# Shaping a minibinder for an FMN-binding domain

The surface this binder covers is a long run of target strands, flanked by helices and a proline-rich loop. It belongs to a pyridoxamine 5'-phosphate oxidase Alr4036 family FMN-binding domain-containing protein from sordariomyceta fungi. The 63-residue minibinder pairs its second and third strands with that run through backbone hydrogen bonds. All structures and outcomes here are computed rather than measured, so read every effect on binding as a prediction.

Target sequence: MRSKDNAEDNGWSWSREVTAHFGNLSSVMRGSFRNPPPGTPVTDPATPVGPGLGLGQTVDDLDDPVARANFRVVVIVPTEVDQADLSDPKRARRWLYVYRGGASHKPKPALPGGEVIGEWEKVEVWP

Starting binder: MKVIIDLSDGDQLWRVRAEVDEEALGYRFTIIVLLPDGSRAEVFPDGTAQIAPDPDEATLRRR

Structure prediction before any mutation:
């Protein structure tokens, strides 16, 4: 039987979340976070040596201090979403969503025919 | 800054509009988009720049 109270259960932290997302990258992509910023000329310092080389280093250690210092996870809560479903070629469907959660100093007008579901207002529209 | 992110998952297409604090952006990053159906889209730094070259491309500022 599992414990009933989950308030202390977590072990969750932003650091662990970021580590998990860093782990979802390929080892080459993780290695790119040890590279100079994208767009830096290859003749600049920290450029690896060798013709056609220098950008293929890999990182397997998810706690690599250099790569982790440069890695970021950007969480986006959209203000508006437009969704299309083309799975039935004879009947495309489309929905518009406006985010209604949180406080906004510039709220969007109500969607005509819309319904609030959770933190979103949703309406089906013609595609 | 306003951003547009176009996502596809088979025959499901999402166009996401958001306001992002430009100072929060780094050089490369993973994007997590919180979709209205409760799902999350994870957009990786690799290959995500292989977006179609036209107005549906997400544009991220770099230093």
């Amino acid at each position: 039987m599992r414990s009933k109270d989950n308030a202390e259960d977590n072990g969750w932290s932003w650091s662990r979340e970021v580590t998990a997302h860093f782990g979802n990258l390929s080892s080459v992509m993780r290695g790119s976070f040890r590279n100079p910023p994208p767009g830096t000329p290859v003749t600049d310092p920290a450029t690896p040596v060798g013709p056609g080389l220098g950008l293929g280093q890999t990182v397997d250690d998810l706690d690599d201090p250099v790569a982790r210092a440069n890695f970021r996870v950007v969480v986006i809560v959209p203000t508006e979403v437009d969704q299309a479903d083309l799975s039935d070629p004879k009947r495309a469907r489309r929905w518009l969503y406006v985010y209604r959660g949180g406080a906004s100093h510039k709220p969007k007008p109500a969607l005509p025919g819309g319904e609030v579901i959770g933190e979103w207002e949703k309406v089906e529209v013609w595609p | 800054m306003k951003v547009i992110i176009d996502l596809s998952d088979g025959d499901q297409l999402w166009r996401v509009r958001a306001e992002v604090d430009e100072e929060a952006l780094g050089y490369r990053f993973t994007i997590i988009v919180l979709l209205p159906d409760g799902s999350r889209a994870e957009v990786f730094p690799d290959g995500t720049a292989q977006i179609a070259p036209d107005p549906d491309e997400a544009t991220l500022r770099r230093r």

Each mutant is built on and compared with the current lead, the best design so far.

Mutant 1. Pro36Ile replaces a binder loop proline that nestles against the target's Val81, Tyr97 and Trp120. The modelled interface deteriorates sharply, and the binder can no longer be placed reliably. Isoleucine is also hydrophobic, so proline's compact ring or its restraint on the backbone is probably what matters.

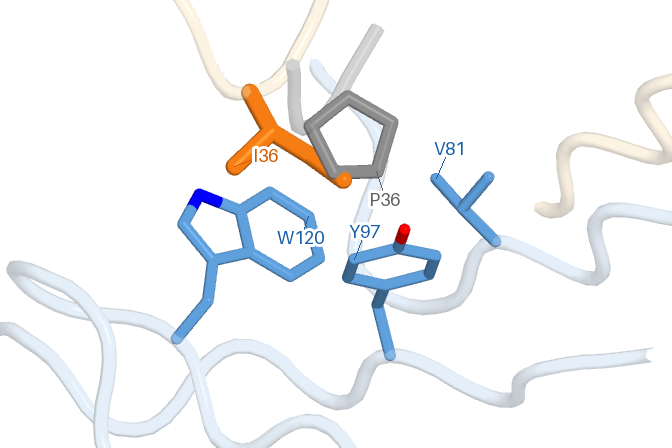
Pro36Ile beside target Val81, Tyr97 and Trp120, with the old side chain gray, the new one orange and target residues blue. The close-ups each come from a single predicted structure, whose polar contacts are dashed; the text follows the consensus of the predictions, so the two can differ.

Mutant 2. Pro45Ala changes another loop proline, this one resting on target Leu25, Met29 and Phe33. The modelled interface deteriorates. Alanine makes no lasting contact with the target, which suggests that the ring's shape suits this hydrophobic patch.

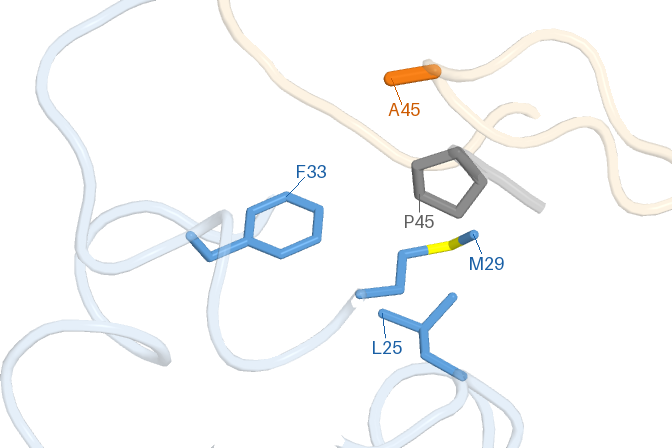
Pro45Ala with target Leu25, Met29 and Phe33.

Mutant 3. Arg15Tyr and Val16Phe come together in the binder's second strand, where Arg15 pairs its backbone with target Asp82 and Val16 touches target Pro78 and Val81. A large deterioration follows, leaving no dependable model of the complex. Two aromatic rings may crowd the paired strands, though neither change can be blamed individually.

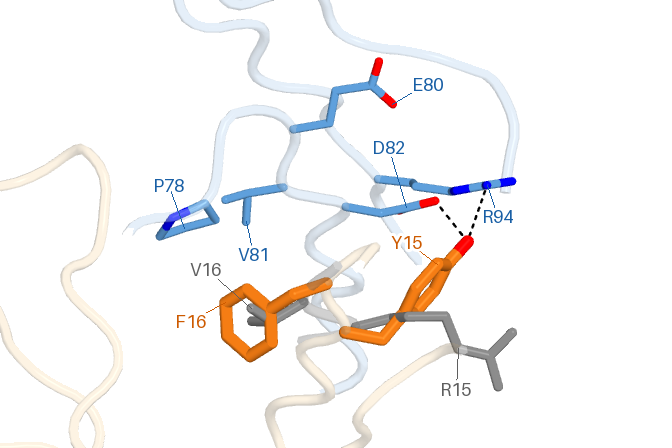
Arg15Tyr and Val16Phe with target Pro78, Glu80, Val81, Asp82 and Arg94.

Mutant 4. Ala24Glu puts a charge on a loop position that only grazes target Arg72. The modelled interface holds about level. Glutamate brushes target Val74, while binder Leu25 loses that residue and binder Tyr27 loses target Pro37 and Pro38. Those contacts seem dispensable here, but the change is not kept.

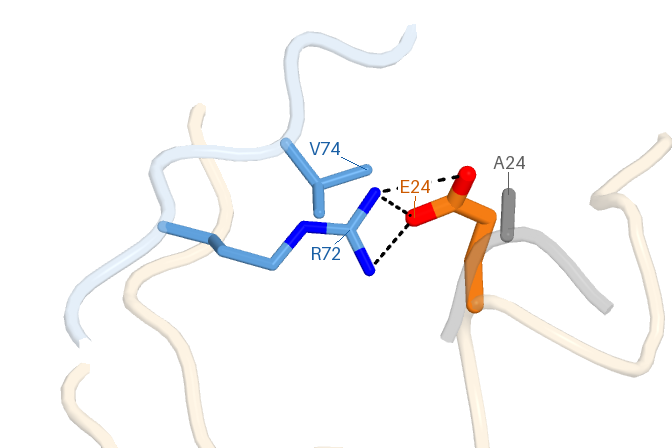
Ala24Glu near target Arg72 and Val74, with the old binder overlaid on the new pose.

Mutant 5. Ile5Val trims a first-strand residue that is just within reach of target Ile76. With this change the modelled interface deteriorates. Valine has no consistent target contact, but so faint a loss hardly explains the result; the extra carbon may support the binder's own fold.

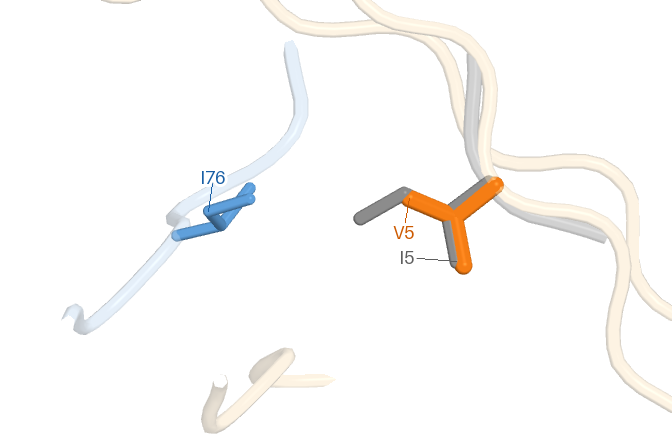
Ile5Val with target Ile76.

Mutant 6. Arg17Lys swaps positive side chains in the second strand, where arginine hydrogen-bonds through its backbone to target Thr79 and Glu80 and lies against the latter. The modelled interface is essentially unchanged. Lysine keeps all these contacts, as befits a position that works largely through its backbone. The current lead retains arginine.

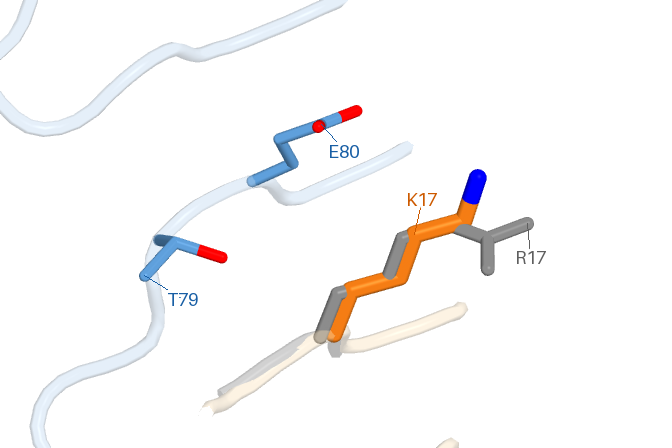
Arg17Lys with target Thr79 and Glu80.

Mutant 7. Ala24Glu returns near target Arg72, joined by Phe44Trp in the fourth strand, where phenylalanine leans on target Asn24 and Leu25. Together they make the modelled interface deteriorate. Tryptophan keeps only the Leu25 contact, and glutamate again skims target Val74. Since Ala24Glu alone is neutral, the bulkier ring is the likely cause.

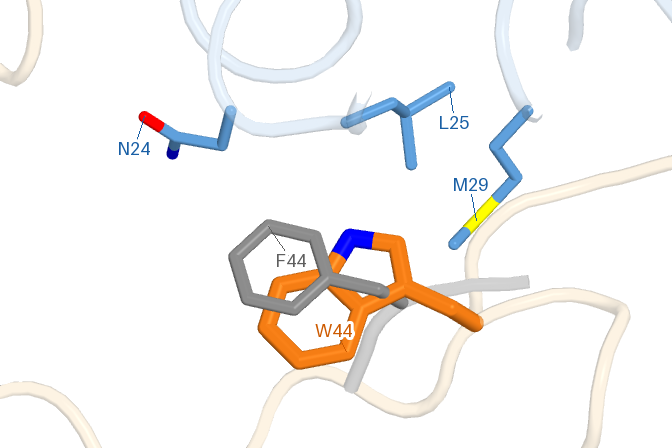
Phe44Trp with target Asn24, Leu25 and Met29.

Mutant 8. Phe29Leu alters the loop residue just before the third strand, which lies across target Arg72 and Val74. The modelled interface improves, and this mutant becomes the current lead. Leucine touches only Arg72, but neighboring binder Arg28 gains a backbone hydrogen bond with that residue and a contact with target Asn70. A smaller side chain may let the strand pairing extend.

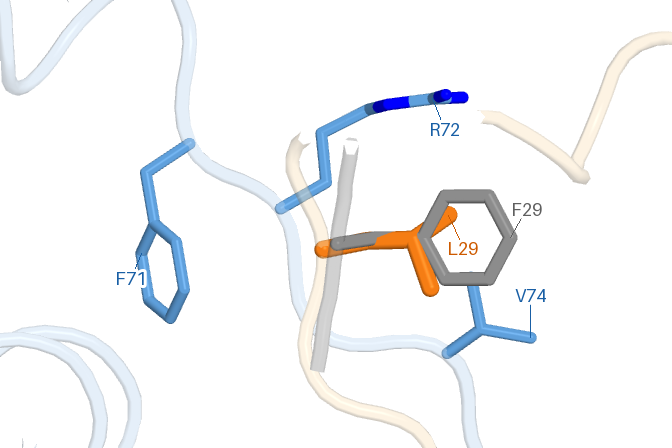
Phe29Leu with target Phe71, Arg72 and Val74.

Mutant 9. Thr30Val exchanges a hydroxyl for a methyl in the third strand, where threonine touches target Phe71 and pairs with the backbone of Arg72 and Val74. The modelled interface deteriorates. Valine preserves those contacts, yet the preceding binder loop loses hydrogen bonds to target Arg72 and Asn35 and its contact with Pro38. The cost may therefore be indirect, through the loop's position.

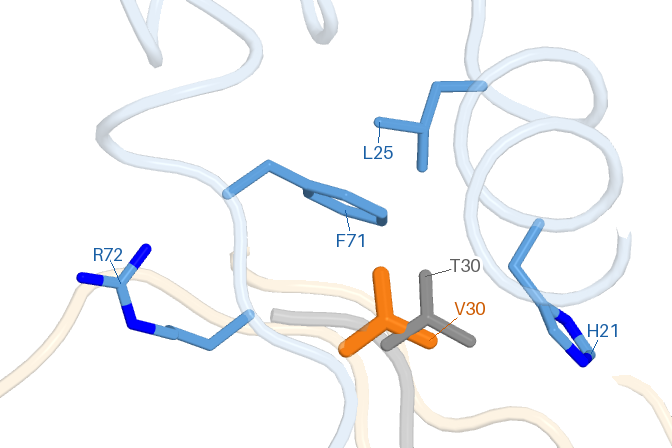
Thr30Val with target His21, Leu25, Phe71 and Arg72.

Mutant 10. Glu19Leu removes a charge from the second strand, at a residue in glancing contact with target Thr79. Here the modelled interface deteriorates severely. Leucine finds no stable partner, and the binder again loses its loop contacts with target Arg72, Asn35 and Pro38. The contacts alone do not explain so large an effect.

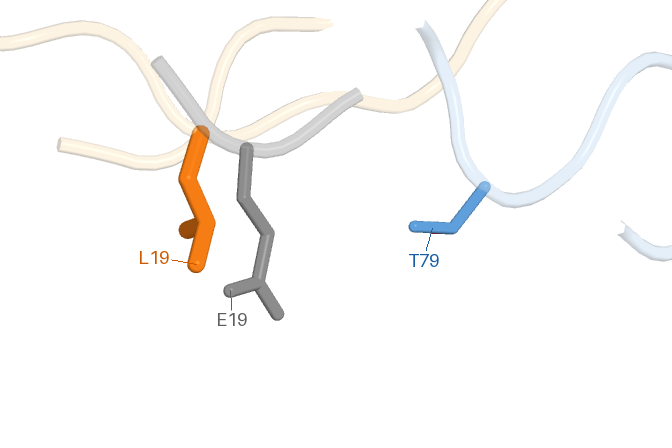
Glu19Leu with target Thr79.

Mutant 11. Gly26Arg and Leu29Pro both change the loop before the third strand. Gly26 has no regular target contact, while Leu29 rests on target Arg72. The pair improves the modelled interface, and both changes enter the current lead. Arg26 meets target Pro37, and Pro29 covers target Arg72 and Val74. Binder Tyr27 gains contacts with target Phe33 and Pro36 and a hydrogen bond to the Asn35 backbone, although binder Arg28 lets go of target Ser32 and Phe33. Losing glycine and gaining proline may stiffen the loop in a useful shape, but their contributions cannot be separated.

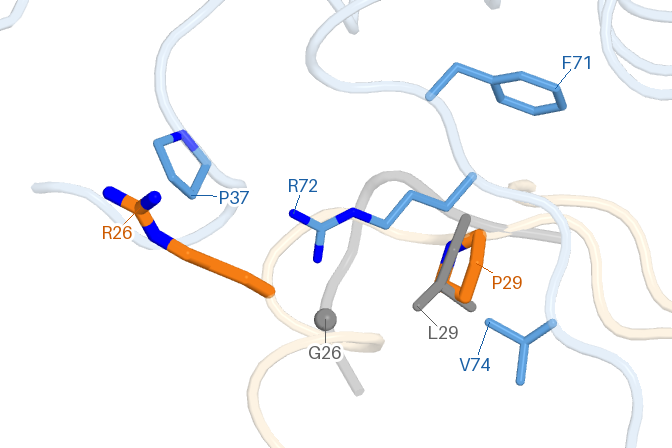
Gly26Arg and Leu29Pro with target Pro37, Phe71, Arg72 and Val74.

Mutant 12. Ala18Asn enlarges a second-strand residue that lightly touches target Ile76, Pro78 and Thr79, while Pro45Met replaces the proline on target Leu25, Met29 and Phe33. The modelled interface deteriorates greatly. Asparagine settles against Ile76 and Pro78 and hydrogen-bonds to the target's Val77 backbone, but methionine fails to hold the proline's patch. That echoes Pro45Ala and points toward position 45, without clearing the asparagine.

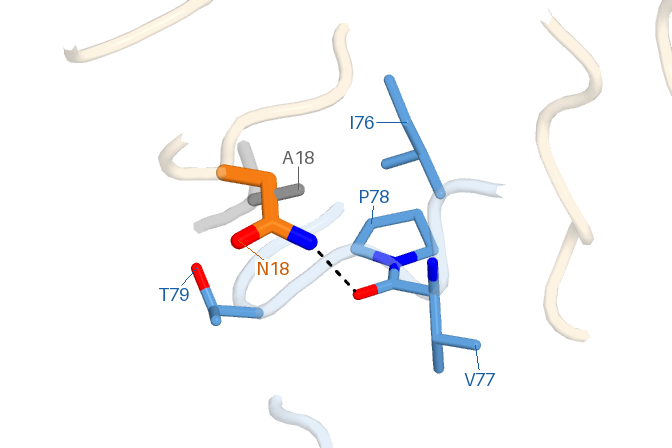
Ala18Asn with target Ile76, Val77, Pro78 and Thr79.

Mutant 13. Trp14Phe shrinks a second-strand ring lying on target Val81 and Gln83, and Asp54Ser alters a loop residue with no persistent target contact. The modelled interface neither improves nor deteriorates appreciably. Phenylalanine keeps Gln83 but loses Val81, and serine stays unengaged, so the full tryptophan ring seems unnecessary. Neither change is carried forward.

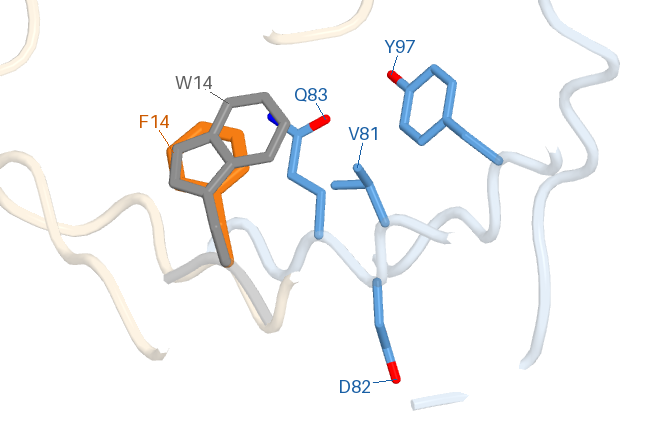
Trp14Phe with target Val81, Asp82, Gln83 and Tyr97.

Mutant 14. Leu13Tyr and Val16Asp both fall in the second strand. Leu13 pairs with the backbone of target Ala84 and touches Leu86, while Val16 sits on target Pro78 and Val81. The result is a steep deterioration of the modelled interface. Neither new residue holds the target, the binder shifts, and its Asp11 and Gln12 lose hydrogen bonds. A charge on a hydrophobic patch is a plausible cause, though tyrosine may contribute.

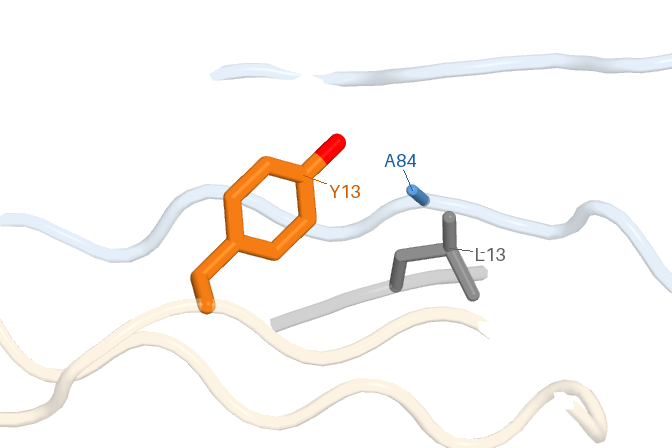
Leu13Tyr near target Ala84, with the old binder overlaid on the new pose.

Mutant 15. Thr30Val reappears alongside Ile32Val in the third strand. Thr30 touches target Phe71, and Ile32 touches target His21 and Val75. Overall the modelled interface stays much the same, and neither change is kept. Backbone pairing survives, and Val30 picks up the His21 contact that Val32 gives up. This might offset the earlier cost of Thr30Val, but the neighboring loop has also changed since then.

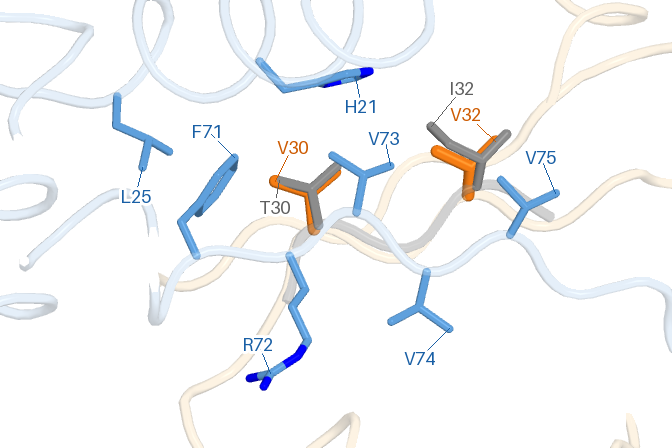
Thr30Val and Ile32Val with target His21, Leu25 and Phe71 through Val75.

Mutant 16. Glu23Asp shortens an acidic loop residue that has no settled partner on the target. It makes little difference to the modelled interface and is not adopted. Aspartate forms a salt bridge with target Arg72, while binder Ile32 loses target His21. The two may cancel, or the bridge may be worth little in competition with water.

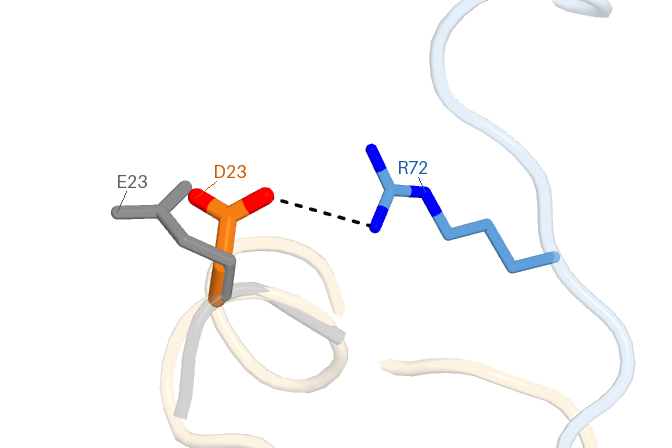
Glu23Asp with target Arg72.

Mutant 17. Asp11Arg reverses the charge of a loop residue that touches target Leu86 and Ser87 and bonds to the Leu86 backbone. The modelled interface remains comparable, so aspartate stays. Arginine adds a backbone hydrogen bond with Ser87, while binder Gln12 loses its hydrogen bond to target Asp85. Charge appears to matter little at this position.

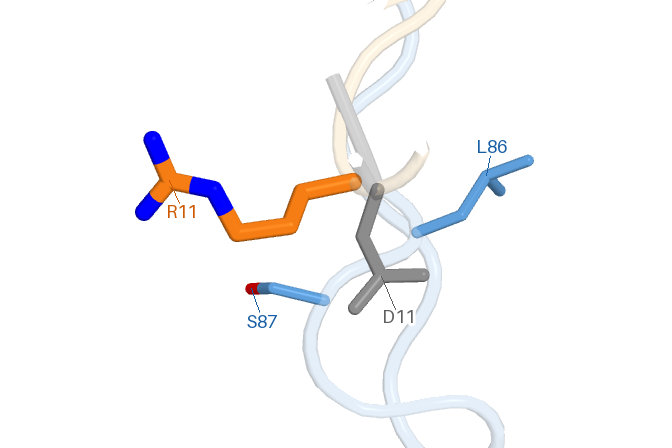
Asp11Arg with target Leu86 and Ser87.

The best design overall is mutant 11, whose modelled interface improves on the start and is predicted with confidence. It carries Gly26Arg and Phe29Pro, the latter reached by way of leucine.

Final binder: MKVIIDLSDGDQLWRVRAEVDEEALRYRPTIIVLLPDGSRAEVFPDGTAQIAPDPDEATLRRR

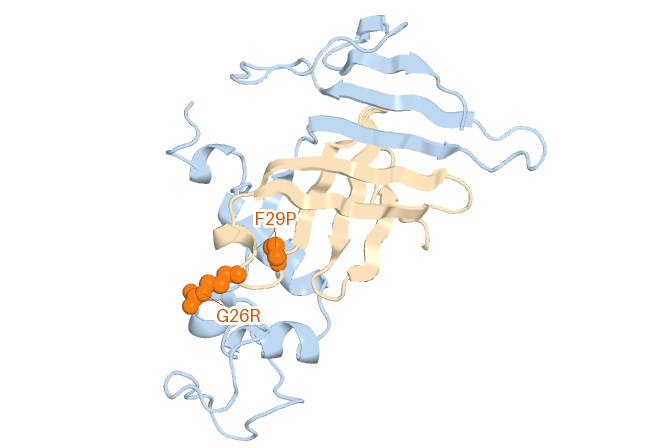
The final complex, with the target pale blue, the binder pale orange and side chains that differ from the start as orange spheres.

The predictions favor a binder that pairs backbones with the target from Arg72 to Leu86, using binder positions 11, 13, 15, 17, 30, 32 and 34. Around that pairing, they favor proline at binder position 36, against target Val81, Tyr97 and Trp120, and at 45, against target Leu25, Met29 and Phe33. Position 16 appears to need a small hydrophobic side chain, though its replacements were only tried with other changes. Position 29 prefers something smaller than phenylalanine, best of all proline combined with Arg26, with binder Tyr27 lying along the target's proline-rich loop.

Binder positions 11, 14, 17, 23 and 24 tolerate the changes tried without predicted gain. The models argue against replacing Pro36 or Pro45, putting bulk or charge at 16, enlarging Phe44, or introducing Val30 alone. They also favor keeping Ile5 and especially Glu19, which matter even though they scarcely reach the target.